The surface this antibody Fv covered was a largely hydrophobic patch on a two-component response regulator from Rhodobacterales. A glycine-rich loop lay beside helical stretches bearing proline, isoleucine and valine, with a glutamate and an arginine toward one side.

Target sequence: MARILIADDDPSYHQAFYAAVEVLGHEAVGVASSDKVVPALKEQRFDILFLDVLMPGGGAISTIHAVRAVDADLPIVIITGNAAVFDSPIVSEGLRMAQARVPKTAGLDDLRRVIDDLLA

Starting Fv: VH: QVQLVQSGAEVKKPGASVKVSCKASGYTSTDIPINWVRQAPGQGLEWMGWIALNDGETNYAQKVQGRVTMTADTSTSTAYMDLRSLRSDDTAVYYCARAVVDEDFYGVFVWGQGTTVTVSS VL: DIVMTQTPLSLSVTPGQPASISCKSSQSLLISDYMTELYWYLQKPGQPPQLLIYKVSNRASGVPDRFSGSGSGTDFTLKISRVEAEDVGIYYCMQAYQWPITFGQGTKVEIK

The two are predicted to dock like this:
Amino acid sequence: MARILIADDDPSYHQAFYAAVEVLGHEAVGVASSDKVVPALKEQRFDILFLDVLMPGGGAISTIHAVRAVDADLPIVIITGNAAVFDSPIVSEGLRMAQARVPKTAGLDDLRRVIDDLLA
Amino acid sequence: QVQLVQSGAEVKKPGASVKVSCKASGYTSTDIPINWVRQAPGQGLEWMGWIALNDGETNYAQKVQGRVTMTADTSTSTAYMDLRSLRSDDTAVYYCARAVVDEDFYGVFVWGQGTTVTVSS
Amino acid sequence: DIVMTQTPLSLSVTPGQPASISCKSSQSLLISDYMTELYWYLQKPGQPPQLLIYKVSNRASGVPDRFSGSGSGTDFTLKISRVEAEDVGIYYCMQAYQWPITFGQGTKVEIK
């Protein structure tokens, strides 16, 4: 069982994500903005971070740098609502610092595969 | 904050090579690429490629593919652009530029002062 | 590659009068509902480019409020409400939506 942090501004996506990872035998905690990620990591142990790099208000890329400053090894998964732009400069910068990428439309089997690979 | 300082002007003959340096100062992430952009006299801006300082990964524009090598020295935070088999139409000001990562403004660049490369017989 | 097309390529403006520069991209620059990767730069004579506007309509620090950007999708506009002598130079739109990063041809703004 893993403890997963998800950073995404969409409350509906949070609820869908919690339900999916519970079915997979894990638990998740959500934050709604990137500036809450590092504080959450300092309060609790997490095994994986899922981060939406296209959140309103920005700051996701600088947050990834801050996470690496406090935990060099925490697996980071980049999520986005627009998978067609994974090759964009902003998303590709996030991908250079992350271990996986997942579209928000990913199904349960895709999430299982990514999580299992990162925990192996 | 981040400043990019480039090497000085160069005068070269056709067929020679030139190596331009770009030293980053201030707190910078080595994961964010240094881009190279050139501008021929009286012409617009042309992106040439980038190099990531942390691992040396590069992406070259097709027009200069095969003639350019970008390298980096992470210990000095310096990027290099080596352009070979120089032609007169390589005469340009060569800029290095790096994105500002605060607030995810990737299209916001800090620019070096430019390096004039003149290729003439 | 995304082609960025600016019009006009040259503008001669009476001091104090408005100026408008159009930039069209060959495809949409919209990454998300709130993020469009279109930027405006000014290159004054003998200087590197300097940022004016980021993400369509946001003025960079220190840029006067006479500069404004607007547009969406593929059609973008930079407006100068009252052109001043210090505004002379070449204006470029730039996309950072996908590699390679590409620039418009530039619009030379002069005072007449």

All structures and binding effects here were computed, not measured, and may be mistaken. Binder residues are marked VH or VL, unmarked residues belong to the target, and numbering is sequential along each chain. The starting Fv was the first running best.

The first step was VH Glu57Tyr, at a CDR-H2 glutamate that formed a salt bridge with Arg96. It scored below the start. The variant could not be placed reliably on the target, but the lost charge seemed a likely cause, since tyrosine cannot form an ion pair with arginine as a carboxylate does.

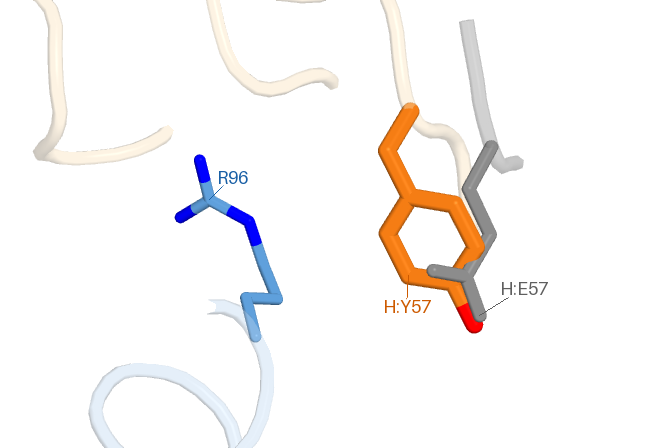
VH Glu57Tyr beside Arg96, with the old side chain gray, the new one orange and target residues blue. Each close-up shows one of several predicted models, with close polar atoms joined by dashes; the description keeps to bonds found in a majority of the models.

VL Tyr97Val replaced a CDR-L3 ring that only grazed Val85, Ser88 and Pro89. This swap scored below the start and gave no trustworthy complex. Such light contacts did not explain the loss, though the ring may have supported the neighboring binder loops.

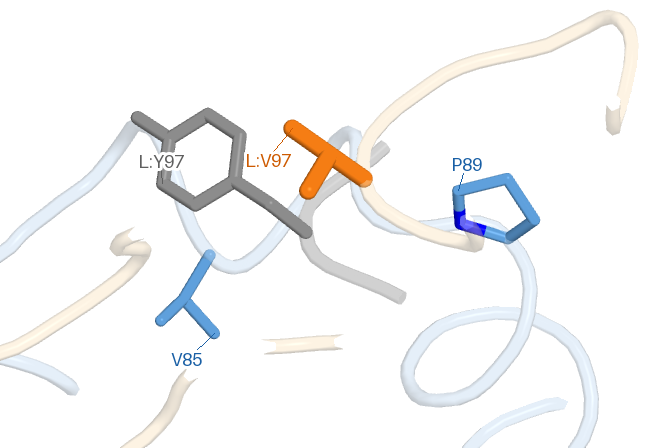
VL Tyr97Val with Val85 and Pro89.

In CDR-H3, VH Tyr106Gly removed a side chain that lay against Pro89, Ile90 and Glu93. The result scored below the running best, and its binding geometry was uncertain. Glycine probably left that surface uncovered and made the loop more flexible.

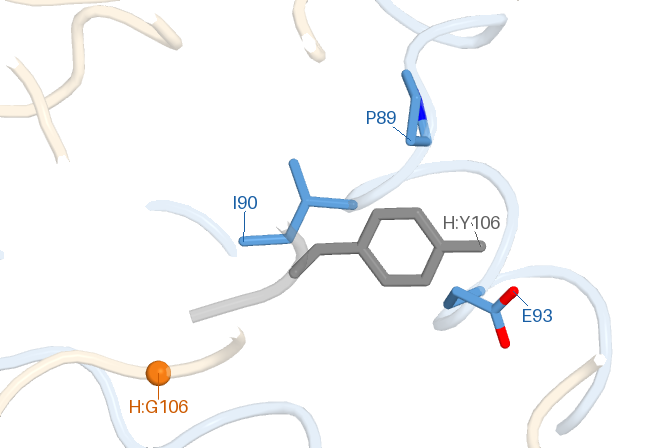
VH Tyr106Gly laid onto the earlier design's pose, near Pro89, Ile90 and Glu93.

VH Asp104Leu changed an aspartate that rested on Gly58 and Gly59 and hydrogen-bonded to the backbone of Gly59, Ala60 and Ile61. It scored below the start, with no dependable structure to inspect. A carboxylate suits the exposed amides where a helix begins, and leucine presumably left them without a partner.

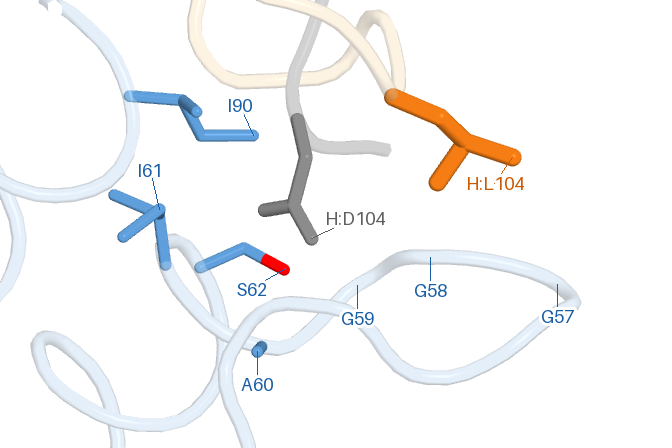
VH Asp104Leu laid onto the earlier design's pose, along Gly57 to Ser62.

Next came VL Trp99Asn, where the CDR-L3 indole leaned on Pro89. This variant scored below the running best. Its placement was unresolved, but aromatic faces pack well against proline rings, and a small amide was probably a poor substitute.

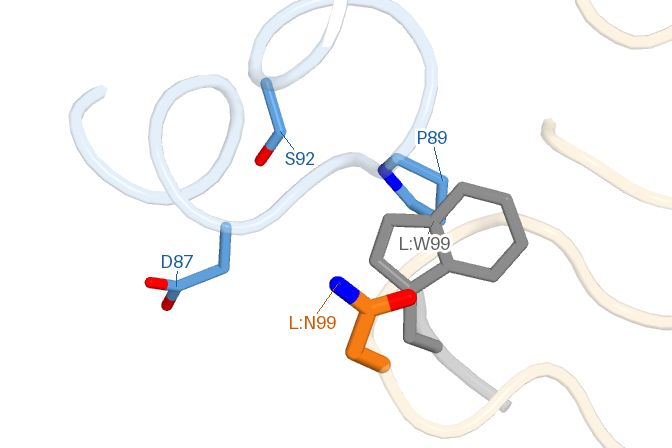
VL Trp99Asn near Asp87, Pro89 and Ser92.

VH Val101Tyr enlarged a CDR-H3 residue that touched His65. It scored far above the start and became the running best. The tyrosine packed against Ile61, Ile90 and Gly94 and hydrogen-bonded to the backbone of Ile90 and Gly94. Around it, VH Ile32 reached Gly94, VH Phe105 reached Val53 and VL Met35 reached Val85, while VH Asn54 lost its hydrogen bond to Arg96. The ring apparently filled a hollow between helices that valine was too short to occupy, with its hydroxyl anchored on the main chain.

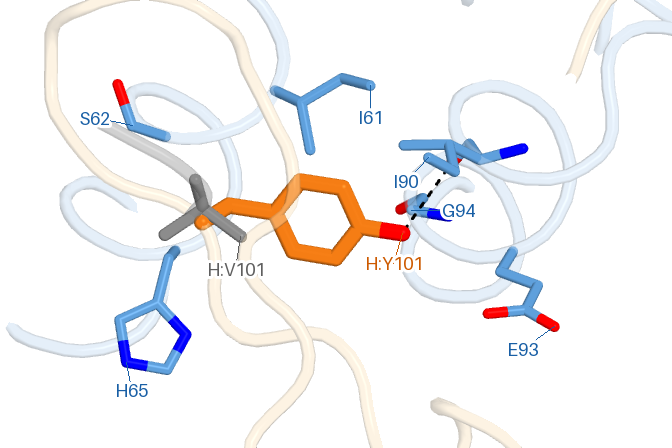
VH Val101Tyr among Ile61, His65, Ile90 and Gly94.

On that background, VH Asp31Gly stripped a CDR-H1 residue that packed against Arg96 and Met97 and bonded to Arg96 through its own backbone. The swap scored below the running best. Glycine kept the hydrogen bond but lost the packing. VH Asn54 regained Arg96 and VH Phe109 met Ile90, whereas VL contacts with Leu54, Pro56 and Ile90 fell away. The aspartate may therefore have helped to seat the whole Fv.

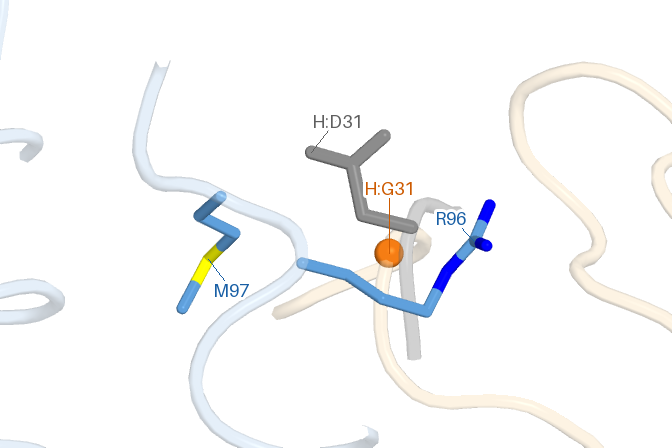
VH Asp31Gly beside Arg96 and Met97.

VH Tyr101Asn exchanged the tyrosine lodged against Ile61, Ile90 and Gly94 for a short amide. It scored far below the running best, and no convincing arrangement emerged. Since both valine and asparagine trailed tyrosine, the site seemed to need reach and bulk, which neither small side chain offered.

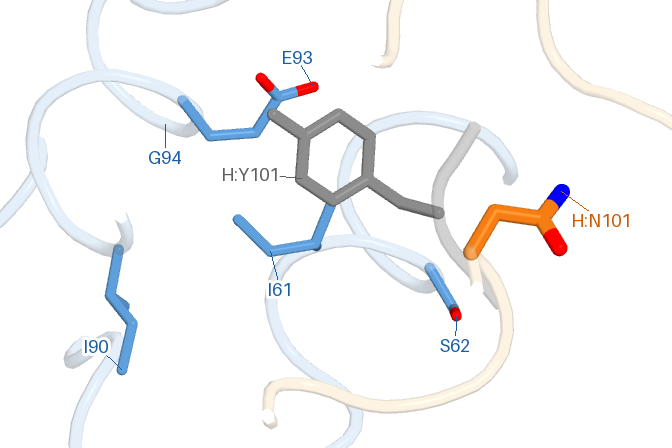
VH Tyr101Asn with Ile61, Ile90 and Gly94.

VL Trp99Ala cut back the indole, which by now touched Glu93 as well as Pro89. The alanine variant scored below the running best. Its methyl only brushed Asp87 and Pro89, while VH Ile32 lost Gly94 and VH Phe105 lost Val53. New hydrogen bonds from VH Asn54 to Arg96, and between the backbones of VL Tyr97 and Ser88, apparently did not make up for the missing ring.

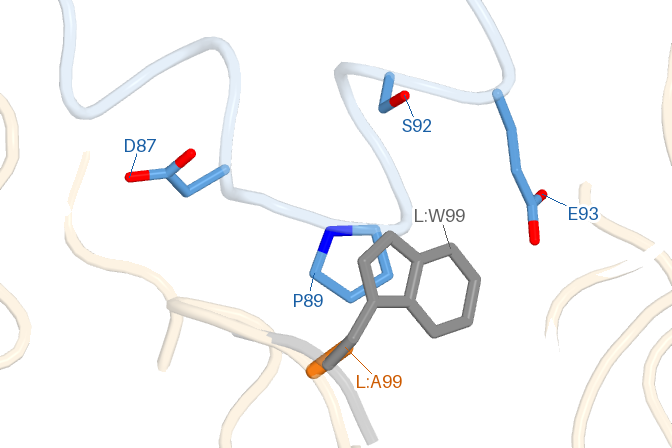
VL Trp99Ala near Asp87, Pro89 and Glu93.

Back in CDR-H1, VH Ile32Ser altered a side chain that sat on Gly94 and Met97. This scored far below the running best. Serine made no lasting contact, and the adjacent VH Asp31 lost its backbone bond to Arg96. The isoleucine probably both covered a nonpolar part of the helix and held its own loop in position.

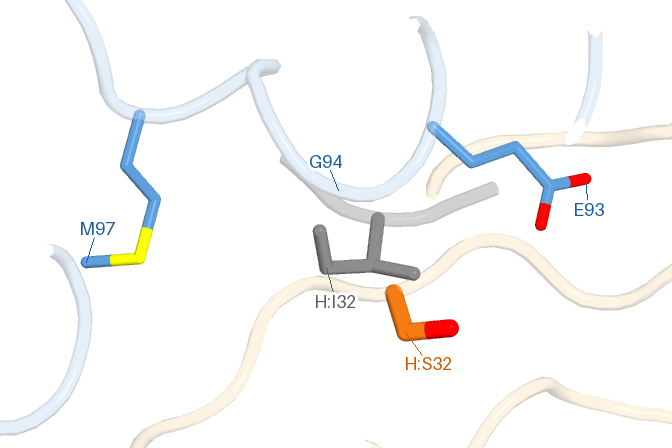
VH Ile32Ser with Glu93, Gly94 and Met97.

VL Ile31Trp went into CDR-L1, where the isoleucine contacted Val85 and its backbone bonded to Asn82. The variant scored far below the running best. There was no reliable model of the new contacts, but the indole may have been too large for a place where the binder's main chain approached the target so closely.

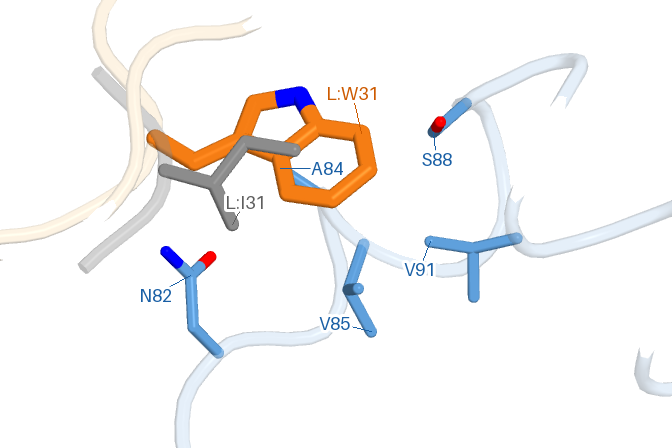
VL Ile31Trp near Asn82, Val85 and Ser88.

In the same loop, VL Met35Ile replaced a methionine nestled among Leu54, Val85 and Val91. It scored below the running best. Isoleucine merely skimmed Leu54 and Val85, and VL Tyr34 lost Pro56, although VH Ser29 picked up Met97 and VL Ile31 picked up Ser88. Both side chains are hydrophobic, so the difference was likely one of shape, with the long, flexible methionine reaching where a beta-branched residue could not.

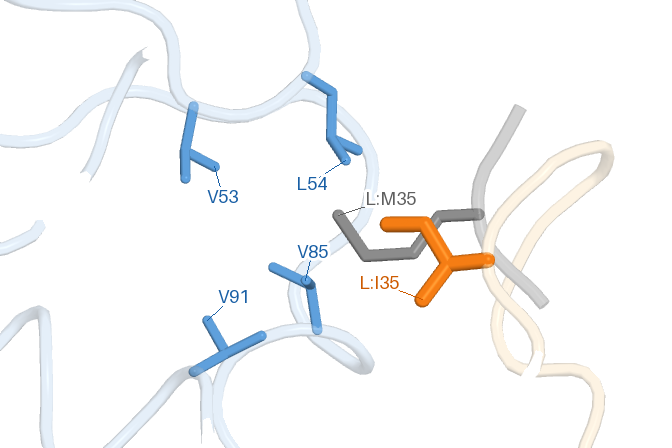
VL Met35Ile among Leu54, Val85 and Val91.

VH Phe105Ser removed a CDR-H3 ring spread over Val53 and the stretch from Gly58 to Ile61. The swap scored above the running best and was carried forward. Serine had no persistent contact with the target, but VH Phe109 now packed against Ile90. The contacts alone did not account for the gain. Possibly the phenyl ring had crowded the glycine-rich loop or kept its polar backbone from water.

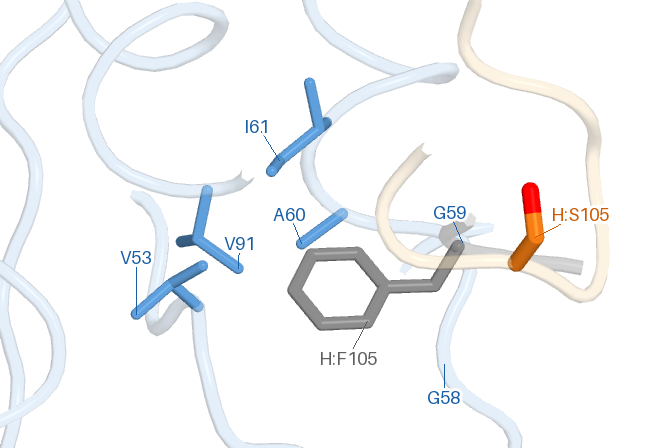
VH Phe105Ser beside Val53 and Gly58 to Ile61.

VL Trp99Tyr put a phenol in place of the indole on Pro89 and Glu93. It scored above the running best and was kept. Tyrosine preserved the packing on Pro89 and formed a hydrogen bond to Glu93. Taken with the asparagine and alanine variants, this suggested that the position needed an aromatic face for the proline and profited from a donor within reach of the glutamate.

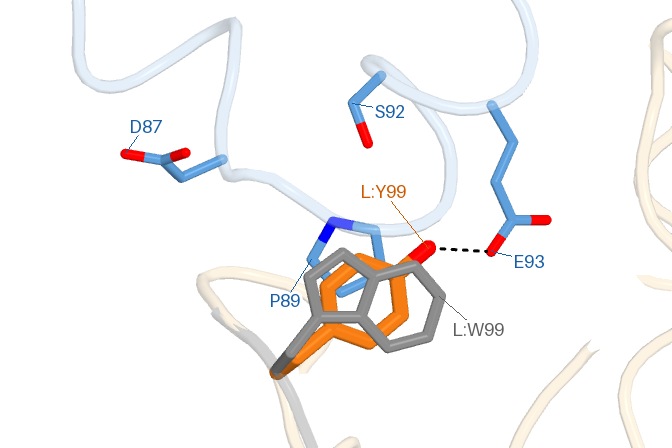
VL Trp99Tyr with Pro89 and Glu93.

VH Pro33Asn changed a CDR-H1 proline that rested against Glu93 and Arg96. The result scored far below the running best. Asparagine still touched Glu93 and added a backbone hydrogen bond to it, but no longer packed on Arg96. VH Asp31 also lost its bond and packing with Arg96, and VH Ile32 came off Gly94. Proline's rigidity had probably kept the loop in the shape those neighbors needed.

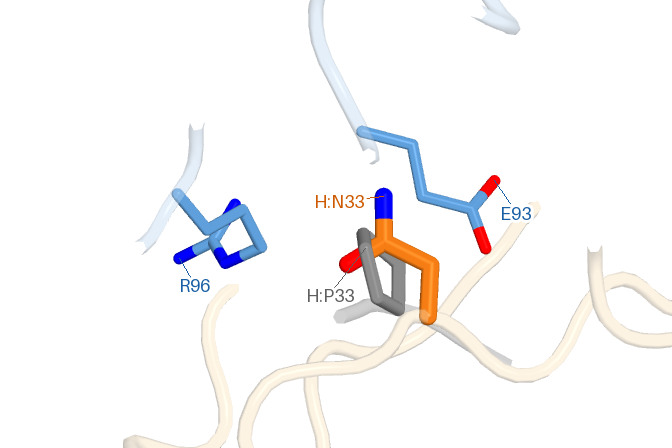
VH Pro33Asn beside Glu93 and Arg96.

The best design overall combined VH Val101Tyr/Phe105Ser with VL Trp99Tyr. It scored far above the start, and its interface was predicted with confidence.

Final Fv: VH: QVQLVQSGAEVKKPGASVKVSCKASGYTSTDIPINWVRQAPGQGLEWMGWIALNDGETNYAQKVQGRVTMTADTSTSTAYMDLRSLRSDDTAVYYCARAVYDEDSYGVFVWGQGTTVTVSS VL: DIVMTQTPLSLSVTPGQPASISCKSSQSLLISDYMTELYWYLQKPGQPPQLLIYKVSNRASGVPDRFSGSGSGTDFTLKISRVEAEDVGIYYCMQAYQYPITFGQGTKVEIK

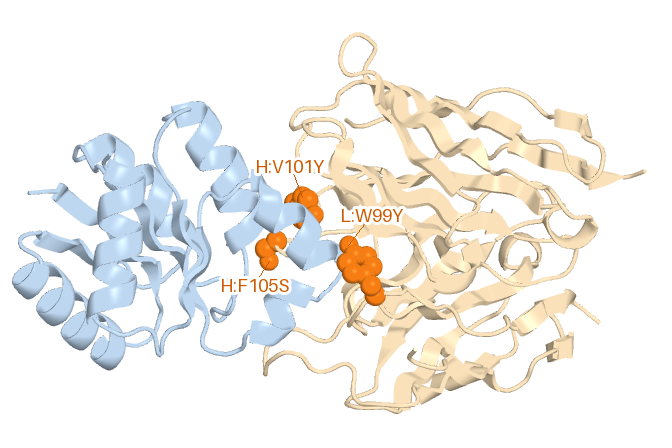
The whole final complex, with the target pale blue, the binder pale orange and the side chains that differ from the start as orange spheres.

The predictions favored a binder that covered the helical stretch from Pro89 to Met97 with aromatic and aliphatic side chains. The largest gain came from tyrosine at VH 101, reaching among Ile61, Ile90 and Gly94 and bonding to the backbone. A tyrosine at VL 99 served both Pro89 and Glu93. Toward Arg96 and Met97, the preferred CDR-H1 residues were VH Asp31, the hydrophobic VH Ile32 and the rigid VH Pro33, while the acids VH Asp55 and VH Glu57 paired with the arginine. Around Leu54 and Val85, the models preferred the moderate size of VL Ile31 and the flexible reach of VL Met35.

Beside the glycine-rich loop, they favored serine over phenylalanine at VH 105. They also favored keeping VH Asp104 and VH Tyr106, as well as VL Tyr97 in CDR-L3, although these were varied only in the starting Fv. The predictions argued against small side chains at VH 101 or VL 99, a bulky ring at VL 31, beta-branching at VL 35, giving up the acid at VH 57, and swaps that loosened CDR-H1.